# Fitting a minibinder to a Plesiomonas helix-turn-helix protein

This site poses the problem of covering an oily helical surface while accommodating the polar and charged groups around it. Leucines, a proline, an isoleucine and a methionine offer nonpolar contact, while nearby lysine, arginine and aspartate side chains call for solvent or a suitable partner. The target is a sigma factor-like helix-turn-helix DNA-binding protein from Plesiomonas, possibly a single domain of it, and the binder is a helical miniprotein of 89 residues.

Target sequence: MCDHSLISVFHKCFPALTENQAKCAYLYAKGLSSAQIAKIIGTSRQNIDKHLHASAKKMSTSLSNLRLSVPLDITLFMLQRLDKT

Starting binder sequence: HISLKEYIELLKDEIRSIVRALAKAIKKGKKPEYKKRIKKFARKLSPKQRKFFKKLLKEVADELDGDLKDAADAIYEIFNEVDEEEANN

Predicted structure:
Amino acid sequence: MCDHSLISVFHKCFPALTENQAKCAYLYAKGLSSAQIAKIIGTSRQNIDKHLHASAKKMSTSLSNLRLSVPLDITLFMLQRLDKT
Amino acid sequence: HISLKEYIELLKDEIRSIVRALAKAIKKGKKPEYKKRIKKFARKLSPKQRKFFKKLLKEVADELDGDLKDAADAIYEIFNEVDEEEANN
């Protein structure tokens, strides 16, 4: 089971992010380093760092805070979907 | 396409990520900042949603020890604080 559906959920929370930015922020929040993300995506670490900093800026937060902000946003969405009011 | 059981397990994975983030924040001396953000999150939830979150958090916490268990317990207490605040309106 891949996490692509959860990346889409996160991206809907912050539609100003590009697809690559949302993917990078999500993977970073899961605990992966920029080097590990670069291997997964097939690009340079410097490019991943650029995406992460852009993501943090668009989310009005710091890079270190992404590891809290991303799972909180996903959890909020998932709990609201469970209610199905 | 996923079952309710799978959905719950994905929720628990996100809860584990929140716990790890707080545990790291405590080690870096940033506990008050992160507690404030988690408390703001808790306030966005209904009482029923907070009860469900606490249930899943307890299940996650039962699998943990050390700094991770301490962080999970701290999140649980933040949710209790929000419940108390709303009860005392």

The structures here are computed models, so every effect on binding is a prediction rather than a measurement. All mutations are in the binder, and each mutant is made from, and compared with, the running best.

## 1. Position 14

With p.Glu14Pro in the first helix, predicted binding is stronger, and this mutant becomes the running best. Binder Glu14 forms a salt bridge with target Lys30 and rests against Ile74. Proline gives up the bridge but lays its ring against target Leu6, Pro71 and Ile74, so a compact nonpolar group seems to suit this patch.

Binder Asp13 also gains contact with target Leu6 and a hydrogen bond to Tyr26, though it approaches the like-charged Asp3. Binder Tyr34 loses its hydrogen bonds to target Asn65 and the Ser64 backbone.

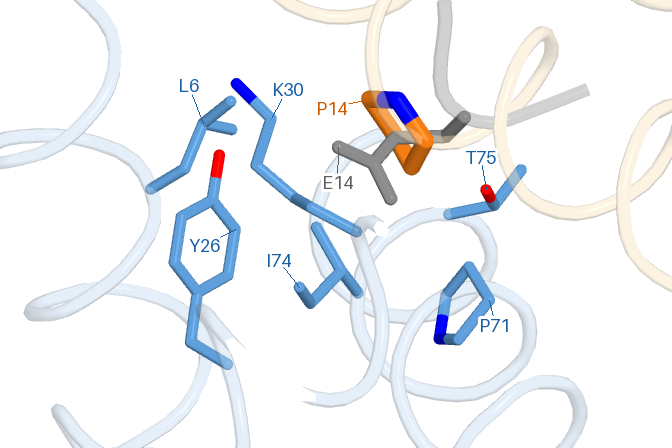
The p.Glu14Pro site, with the old side chain in gray, the new one in orange and target residues, including Leu6, Lys30, Pro71 and Ile74, in blue. Throughout, dashed lines are the polar contacts of just the one model drawn; the discussion ignores those that don't recur across predictions.

## 2. Position 37

The p.Arg37Leu mutation in the second helix leaves predicted binding essentially unchanged, and it is not kept. In the running best, binder Arg37 hydrogen-bonds to target Asn65 and Ser69 and leans on Leu68. Leucine offers only nonpolar contact, with Asn65 and Leu68. New hydrogen bonds, from binder Glu33 to target Asn65 and from binder Tyr34 to the target Ser64 backbone, may offset the loss.

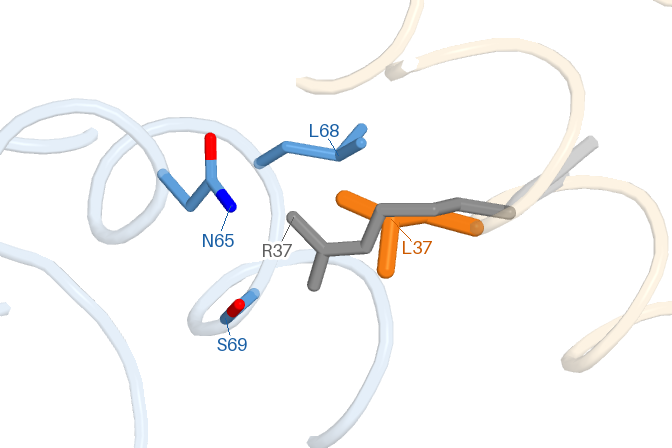
Close-up of p.Arg37Leu beside target Asn65, Leu68 and Ser69.

## 3. Positions 14 and 41

Combining p.Pro14Glu with p.Phe41Met gives a poorer predicted binder. The restored glutamate recovers its salt bridge with target Lys30, but both it and binder Asp13 are out of contact with target Leu6, and Asp13 loses its bond to Tyr26. In the second helix, binder Phe41 spans target Leu72, Thr75 and Leu76, whereas methionine reaches only Leu72. The reversion probably costs something, given mutant 1, so the methionine's share is unclear.

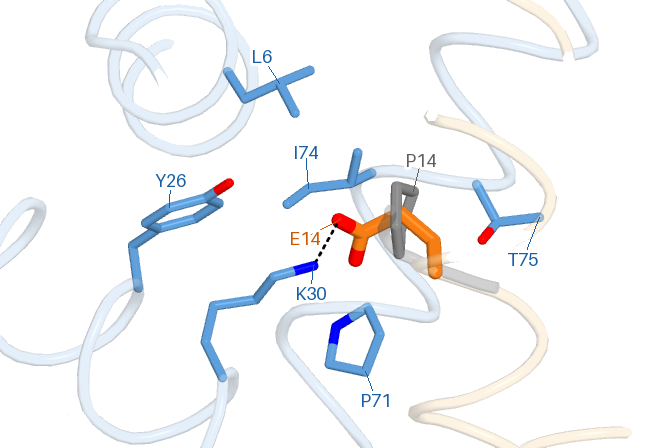
Close-up of p.Pro14Glu with target Leu6, Tyr26, Lys30, Pro71 and Ile74.

## 4. Position 10

Predicted binding is weaker with p.Leu10Phe. Binder Leu10, in the first helix, sits against Cys2 and Leu6 near the target's N-terminus. Phenylalanine only skims target Cys2, Ser5, Leu6 and Met78. The flat, rigid ring apparently settles less well here than a branched aliphatic chain.

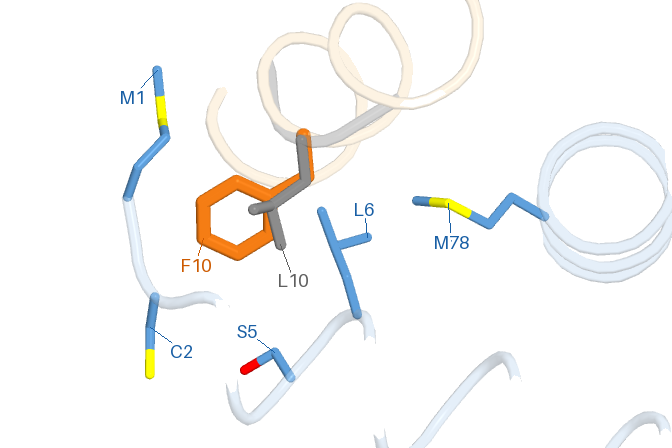
Close-up of p.Leu10Phe among target Cys2, Ser5, Leu6 and Met78.

## 5. Position 15

The p.Ile15Arg mutant is a much poorer predicted binder, and the model cannot place it reliably on the target. Binder Ile15 makes only glancing contact with target Thr75, so lost contact hardly explains the result. The isoleucine may help hold the first helix against the rest of the binder, a role that a long, charged side chain would fill badly.

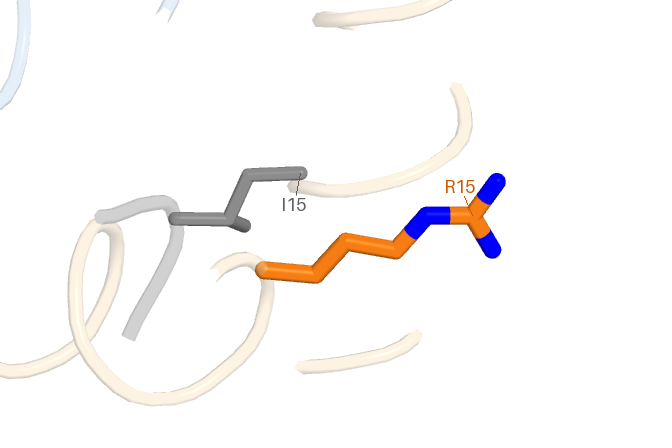
Close-up of p.Ile15Arg, with no target residue near enough to be drawn.

## 6. Position 14

After p.Pro14Val, predicted binding is far weaker. Valine meets the same target residues as proline: Leu6, Pro71 and Ile74. Binder Asp13 loses its hydrogen bond to target Tyr26, and binder Leu10 gains contact with target Ser5, but these shifts seem too small to explain the drop. Since both valine and glutamate trail proline, its ring shape or backbone constraint may matter more than nonpolar character alone.

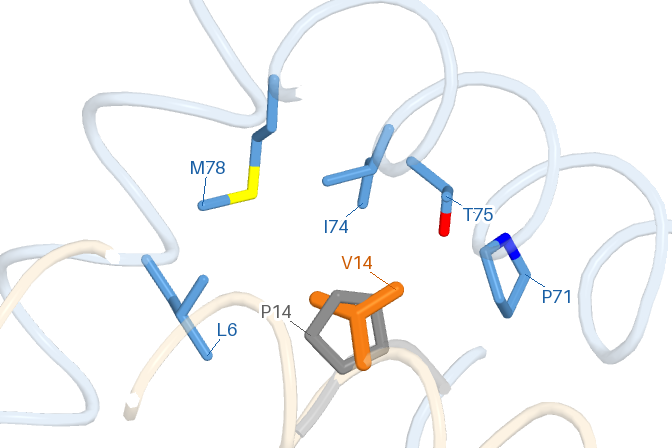
Close-up of p.Pro14Val against target Leu6, Pro71 and Ile74.

## 7. Position 11

Shortening a first-helix side chain with p.Leu11Val makes predicted binding weaker. Binder Leu11 reaches target Thr75, Met78 and Leu79, while valine retains only Met78. Binder Phe53 picks up target Leu79, but binder Leu10 loses target Leu6 and binder Asp13 loses its bond to target Tyr26. Leucine's reach appears necessary to fill this central part of the interface.

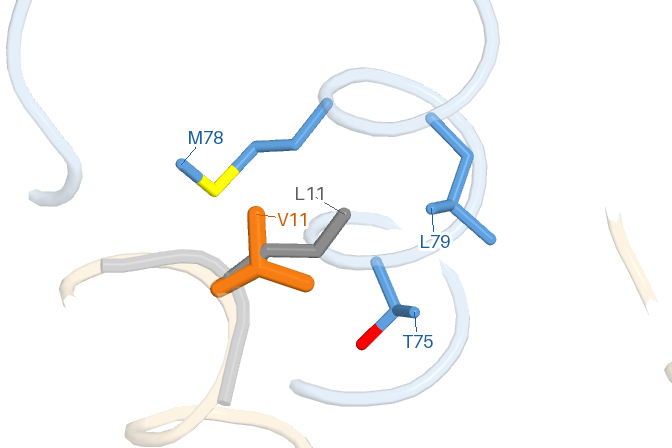
Close-up of p.Leu11Val facing target Thr75, Met78 and Leu79.

## 8. Position 18

The p.Ile18Ser mutation yields a poorer predicted binder. Further along the first helix, binder Ile18 nestles against target Pro71 and Leu72. Serine merely brushes those residues and Leu68, probably leaving a gap and placing a hydroxyl in oily surroundings. A new hydrogen bond from binder Arg37 to the target Asn65 backbone does not make up the difference.

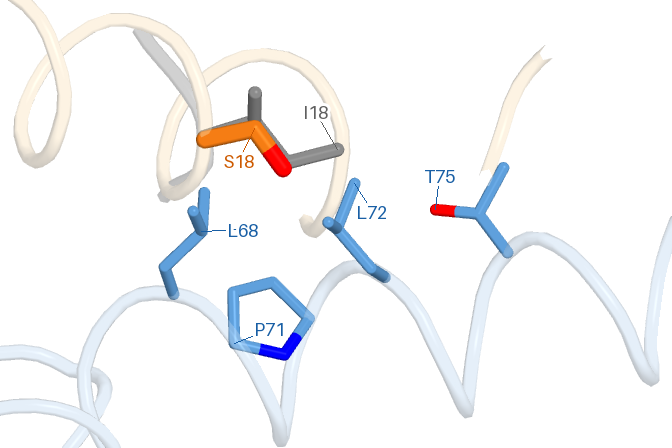
Close-up of p.Ile18Ser near target Leu68, Pro71 and Leu72.

## 9. Positions 18 and 45

When p.Ile18Phe is paired with p.Leu45Phe, predicted binding is much weaker. Binder Phe18 keeps target Leu72 but trades Pro71 for Leu68. In the loop after the second helix, binder Phe45 adds target Leu76 to the Leu79 contact that leucine makes. Binder Phe53 gains target Leu79, while binder Phe41 loses target Thr75. The larger rings may displace neighboring side chains, although this mutant cannot separate their effects.

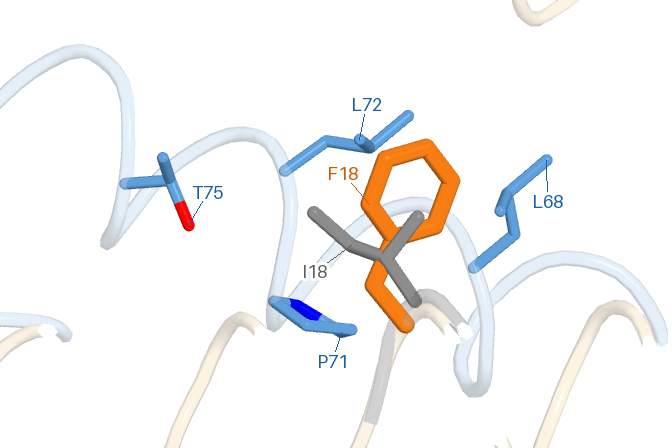
Close-up of p.Ile18Phe with target Leu68, Pro71, Leu72 and Thr75.

## 10. Positions 10 and 53

The mutant carrying p.Leu10Phe and p.Phe53Gln is a poorer predicted binder. Binder Phe10 retains target Leu6 but not Cys2. In the third helix, Gln53 lies against target Leu79 in place of the Thr75 that phenylalanine covers. Binder Leu11 also loses target Thr75, though binder Ile18 gains target Leu68. An amide seems ill suited to this nonpolar region, but p.Leu10Phe is unfavorable alone and could account for the result.

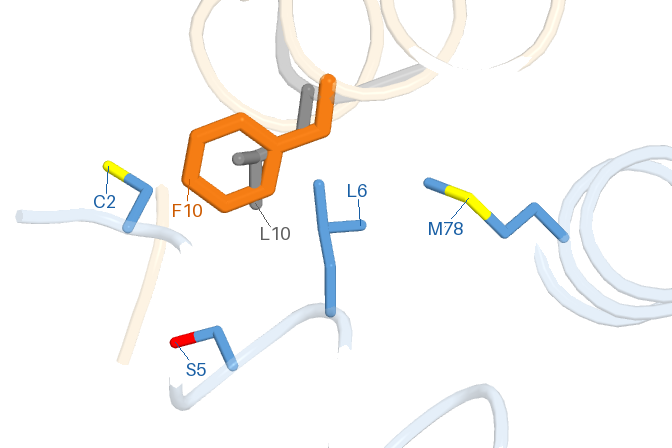
Close-up of p.Leu10Phe beside target Cys2, Ser5, Leu6 and Met78.

## 11. Positions 14 and 45

Together, p.Pro14Val and p.Leu45Trp make predicted binding far weaker. Valine again preserves proline's contacts, while binder Asp13 loses target Leu6 and Tyr26. Binder Trp45 spreads over target Leu72, Thr75, Leu76 and Leu79, where leucine meets only Leu79. The valine causes a large loss by itself, so all that can be said of tryptophan is that its wider coverage brings no rescue.

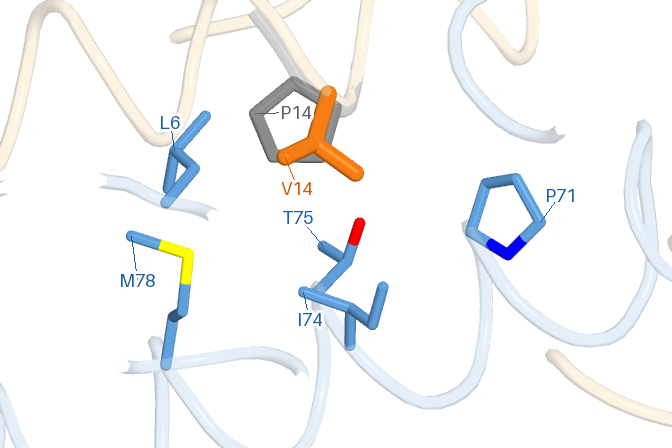
Close-up of p.Pro14Val with target Leu6, Pro71, Ile74 and Met78.

## 12. Position 18

With p.Ile18Trp, the design is a far poorer predicted binder. Tryptophan keeps isoleucine's contacts with target Pro71 and Leu72, adds Thr75 and hydrogen-bonds to the Pro71 backbone. However, binder Ala21 loses target Leu68, suggesting that the indole props the helices apart. Considered alongside the serine and phenylalanine mutants, this points to a space sized for a medium aliphatic side chain.

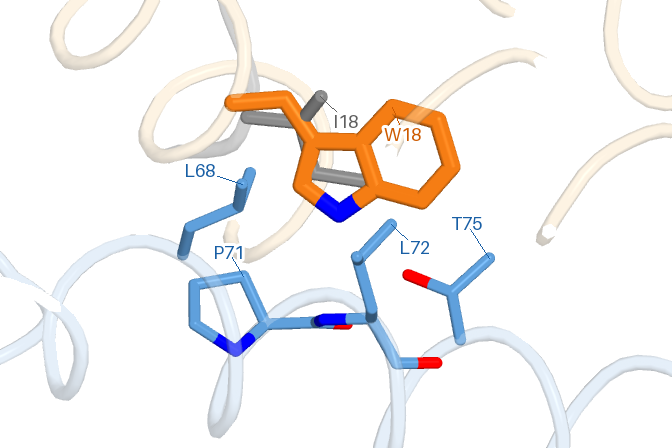
Close-up of p.Ile18Trp against target Leu68, Pro71, Leu72 and Thr75.

## 13. Positions 14 and 49

Predicted binding is weaker for the combination of p.Pro14Glu and p.Gln49Glu. Binder Glu14 regains target Lys30, which also hydrogen-bonds to binder Ser17, but loses target Leu6 and Pro71. Binder Asp13 again loses its contacts. In the third helix, binder Gln49 hydrogen-bonds to target Asp83, whereas glutamate rests against Gln80 with its negative charge close to that aspartate. Repulsion is plausible, but the loss of proline may be explanation enough.

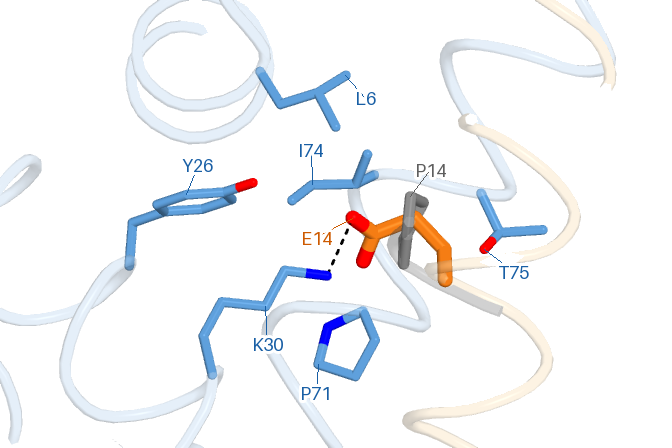
Close-up of p.Pro14Glu near target Leu6, Lys30, Pro71 and Ile74.

## 14. Positions 4 and 45

Introducing p.Leu4Ile with p.Leu45Phe produces a poorer predicted binder. At binder position 4, early in the first helix, either side chain just grazes target Leu82. Binder Phe45 extends from target Leu79 to Thr75 and Leu76, and binder Phe41 loses target Thr75, as in mutant 9. That recurrence suggests competition between the rings, although an effect of the isoleucine is not excluded.

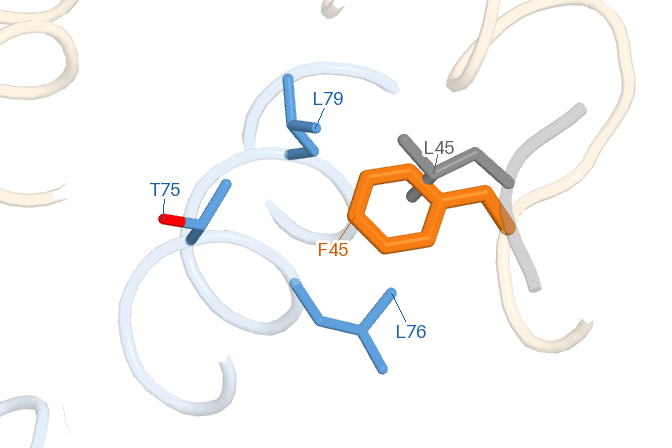
Close-up of p.Leu45Phe over target Thr75, Leu76 and Leu79.

## 15. Positions 20 and 53

For p.Arg20Leu with p.Phe53Arg, predicted binding is much weaker, and no dependable bound arrangement emerges. In the running best, binder Arg20 in the first helix has only marginal contact with target Lys30, while binder Phe53 covers target Thr75. Putting a charge into the nonpolar region around position 53 is a likely cause, but there are no trustworthy new contacts to inspect, and neither mutation is tested alone.

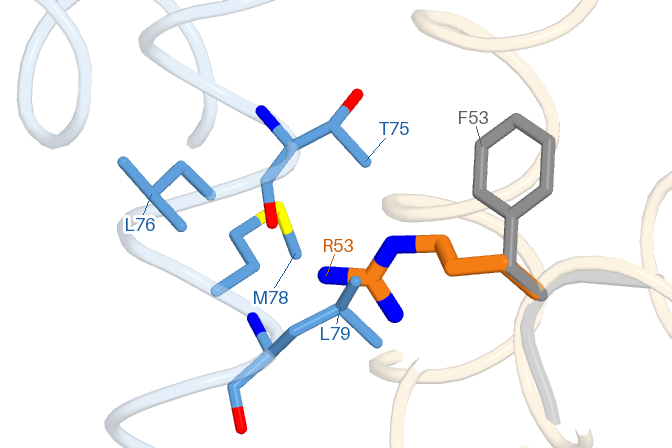
Close-up of p.Phe53Arg, with the mutant laid onto the running best's pose, near target Thr75, Leu76, Met78 and Leu79.

## 16. Positions 24 and 37

The pair p.Lys24Glu and p.Arg37Gln gives a better predicted binder, which becomes the running best. Binder Lys24, in the first helix, holds a positive charge near target Arg67. Glutamate removes that pairing without forming a lasting contact of its own. Binder Gln37 preserves arginine's hydrogen bond to target Asn65 and its contact with Leu68, giving up the bond to Ser69. Less positive charge near Arg67 may explain the gain, but the credit belongs to both mutations jointly.

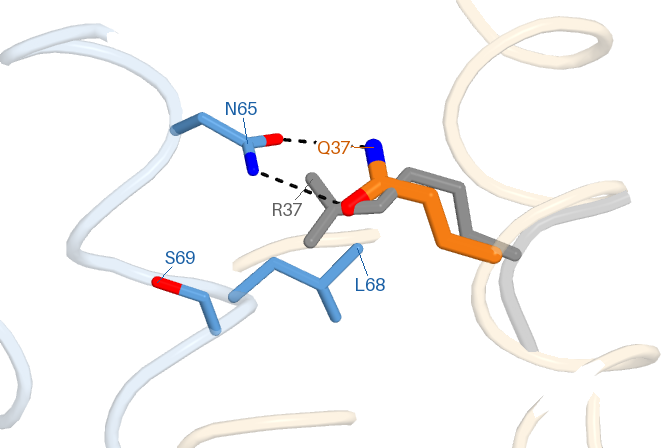
Close-up of p.Arg37Gln with target Asn65, Leu68 and Ser69.

## 17. Position 49

Predicted binding is stronger with p.Gln49Met, and this mutant takes over as the running best. Methionine gives up glutamine's hydrogen bond to target Asp83 but stays against that residue and also reaches Leu79. Binder Ser46 now bonds to target Asp83, binder Phe53 gains target Leu79, and binder Leu10 shifts from target Met1 to Cys2. The flexible, nonpolar chain seems to improve coverage of Leu79 while the aspartate still has a polar partner.

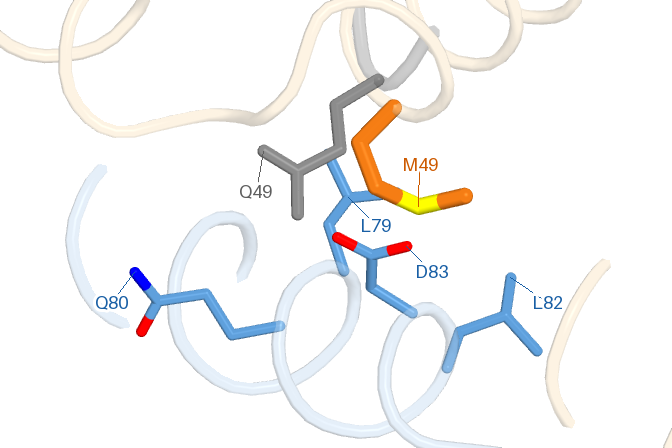
Close-up of p.Gln49Met among target Leu79, Gln80, Leu82 and Asp83.

## 18. Position 48

The p.Lys48Val mutant is about as good a predicted binder as the running best, and it is not adopted. Binder Lys48, in the third helix, only skirts target Asp83, and valine has no persistent contact with the target. Although the charges are complementary, such a loose encounter at the edge of the site seems to contribute little.

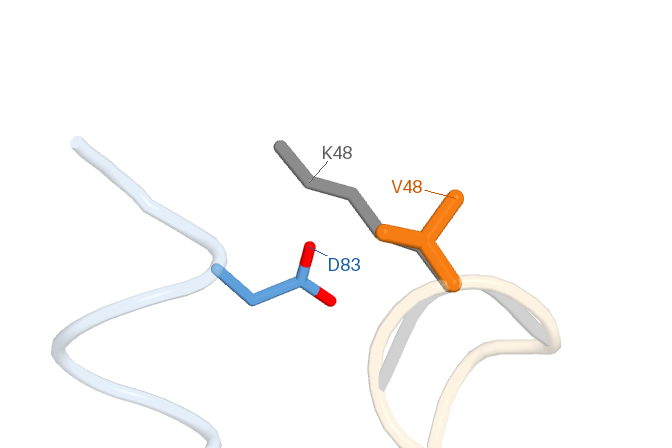
Close-up of p.Lys48Val near target Asp83.

## 19. Positions 4 and 45

With p.Leu4Pro and p.Leu45Ile, predicted binding stays about the same, so the running best stands. Binder Pro4 gives up leucine's faint contact with target Leu82. Binder Ile45 lightly touches target Leu76 and Leu79, replacing leucine's firmer contact with Leu79. Unless the effects cancel, position 4 appears permissive and position 45 accepts another aliphatic residue of the same size.

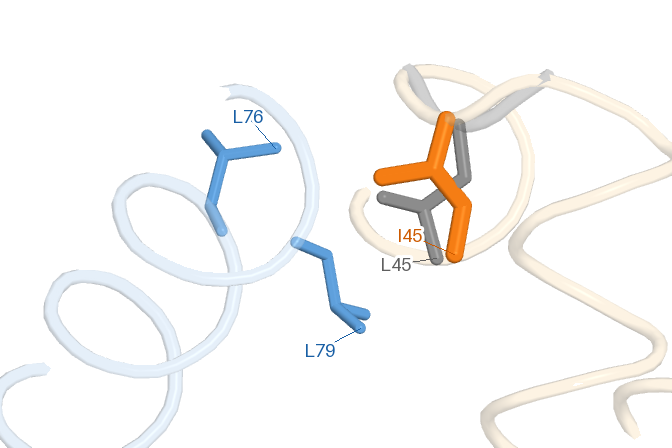
Close-up of p.Leu45Ile beside target Leu76 and Leu79.

## The resulting design

The best design overall is mutant 17, which carries p.Glu14Pro, p.Lys24Glu, p.Arg37Gln and p.Gln49Met. It is a much better predicted binder than the starting design, and its interface is modeled with confidence.

Final binder sequence: HISLKEYIELLKDPIRSIVRALAEAIKKGKKPEYKKQIKKFARKLSPKMRKFFKKLLKEVADELDGDLKDAADAIYEIFNEVDEEEANN

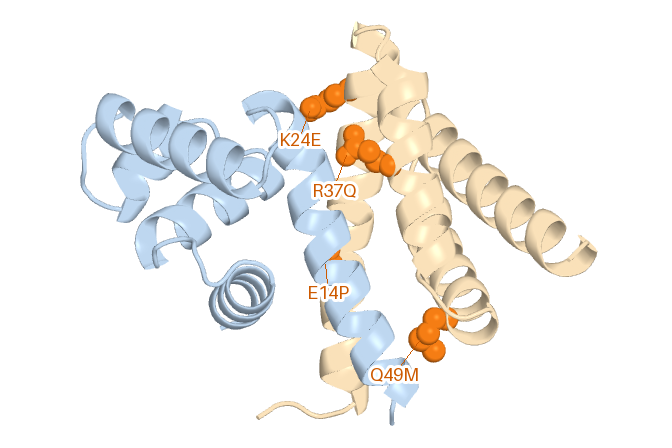
The whole final complex, with the target in pale blue, the binder in pale orange and side chains that differ from the start as orange spheres.

## What this target asks of a binder

The predictions favor closely fitted nonpolar coverage of the target helix from Leu68 to Leu82. Binder Leu11 supplies the reach to target Thr75, Met78 and Leu79, and binder Ile18 the medium bulk for target Pro71 and Leu72. Proline is the preferred residue among those tried at binder position 14, against target Pro71 and Ile74. Leucine outperforms phenylalanine at binder position 10, by target Leu6, and methionine outperforms glutamine at position 49, by target Leu79.

Binder Phe41, Leu45, Phe52 and Phe53 complete the cover from target Leu72 to Leu82. Binder Tyr7 hydrogen-bonds to the target Met78 backbone, while binder Ala21, Tyr34 and Ile38 surround target Leu68. These positions are either untested or changed only in combination, so their individual importance is less certain.

At the rim, the models favor compatible polar groups. In the final design, binder Gln37 bonds to target Asn65, binder Ser46 bonds to target Asp83, and binder Asp13 forms a salt bridge with target Lys30, despite remaining near Asp3. Avoiding positive charge near target Arg67 and negative charge near target Asp83 is consistent with the paired mutants. Binder positions 4 and 48 appear tolerant.

The predictions argue against shrinking binder residues 11 or 18, placing tryptophan at 18, valine at 14 or arginine at 15. More tentatively, they disfavor aromatics at 45 and polar or charged residues at 53. A side chain that fits without displacing its neighbors is expected to serve this target better than one that simply touches more of it.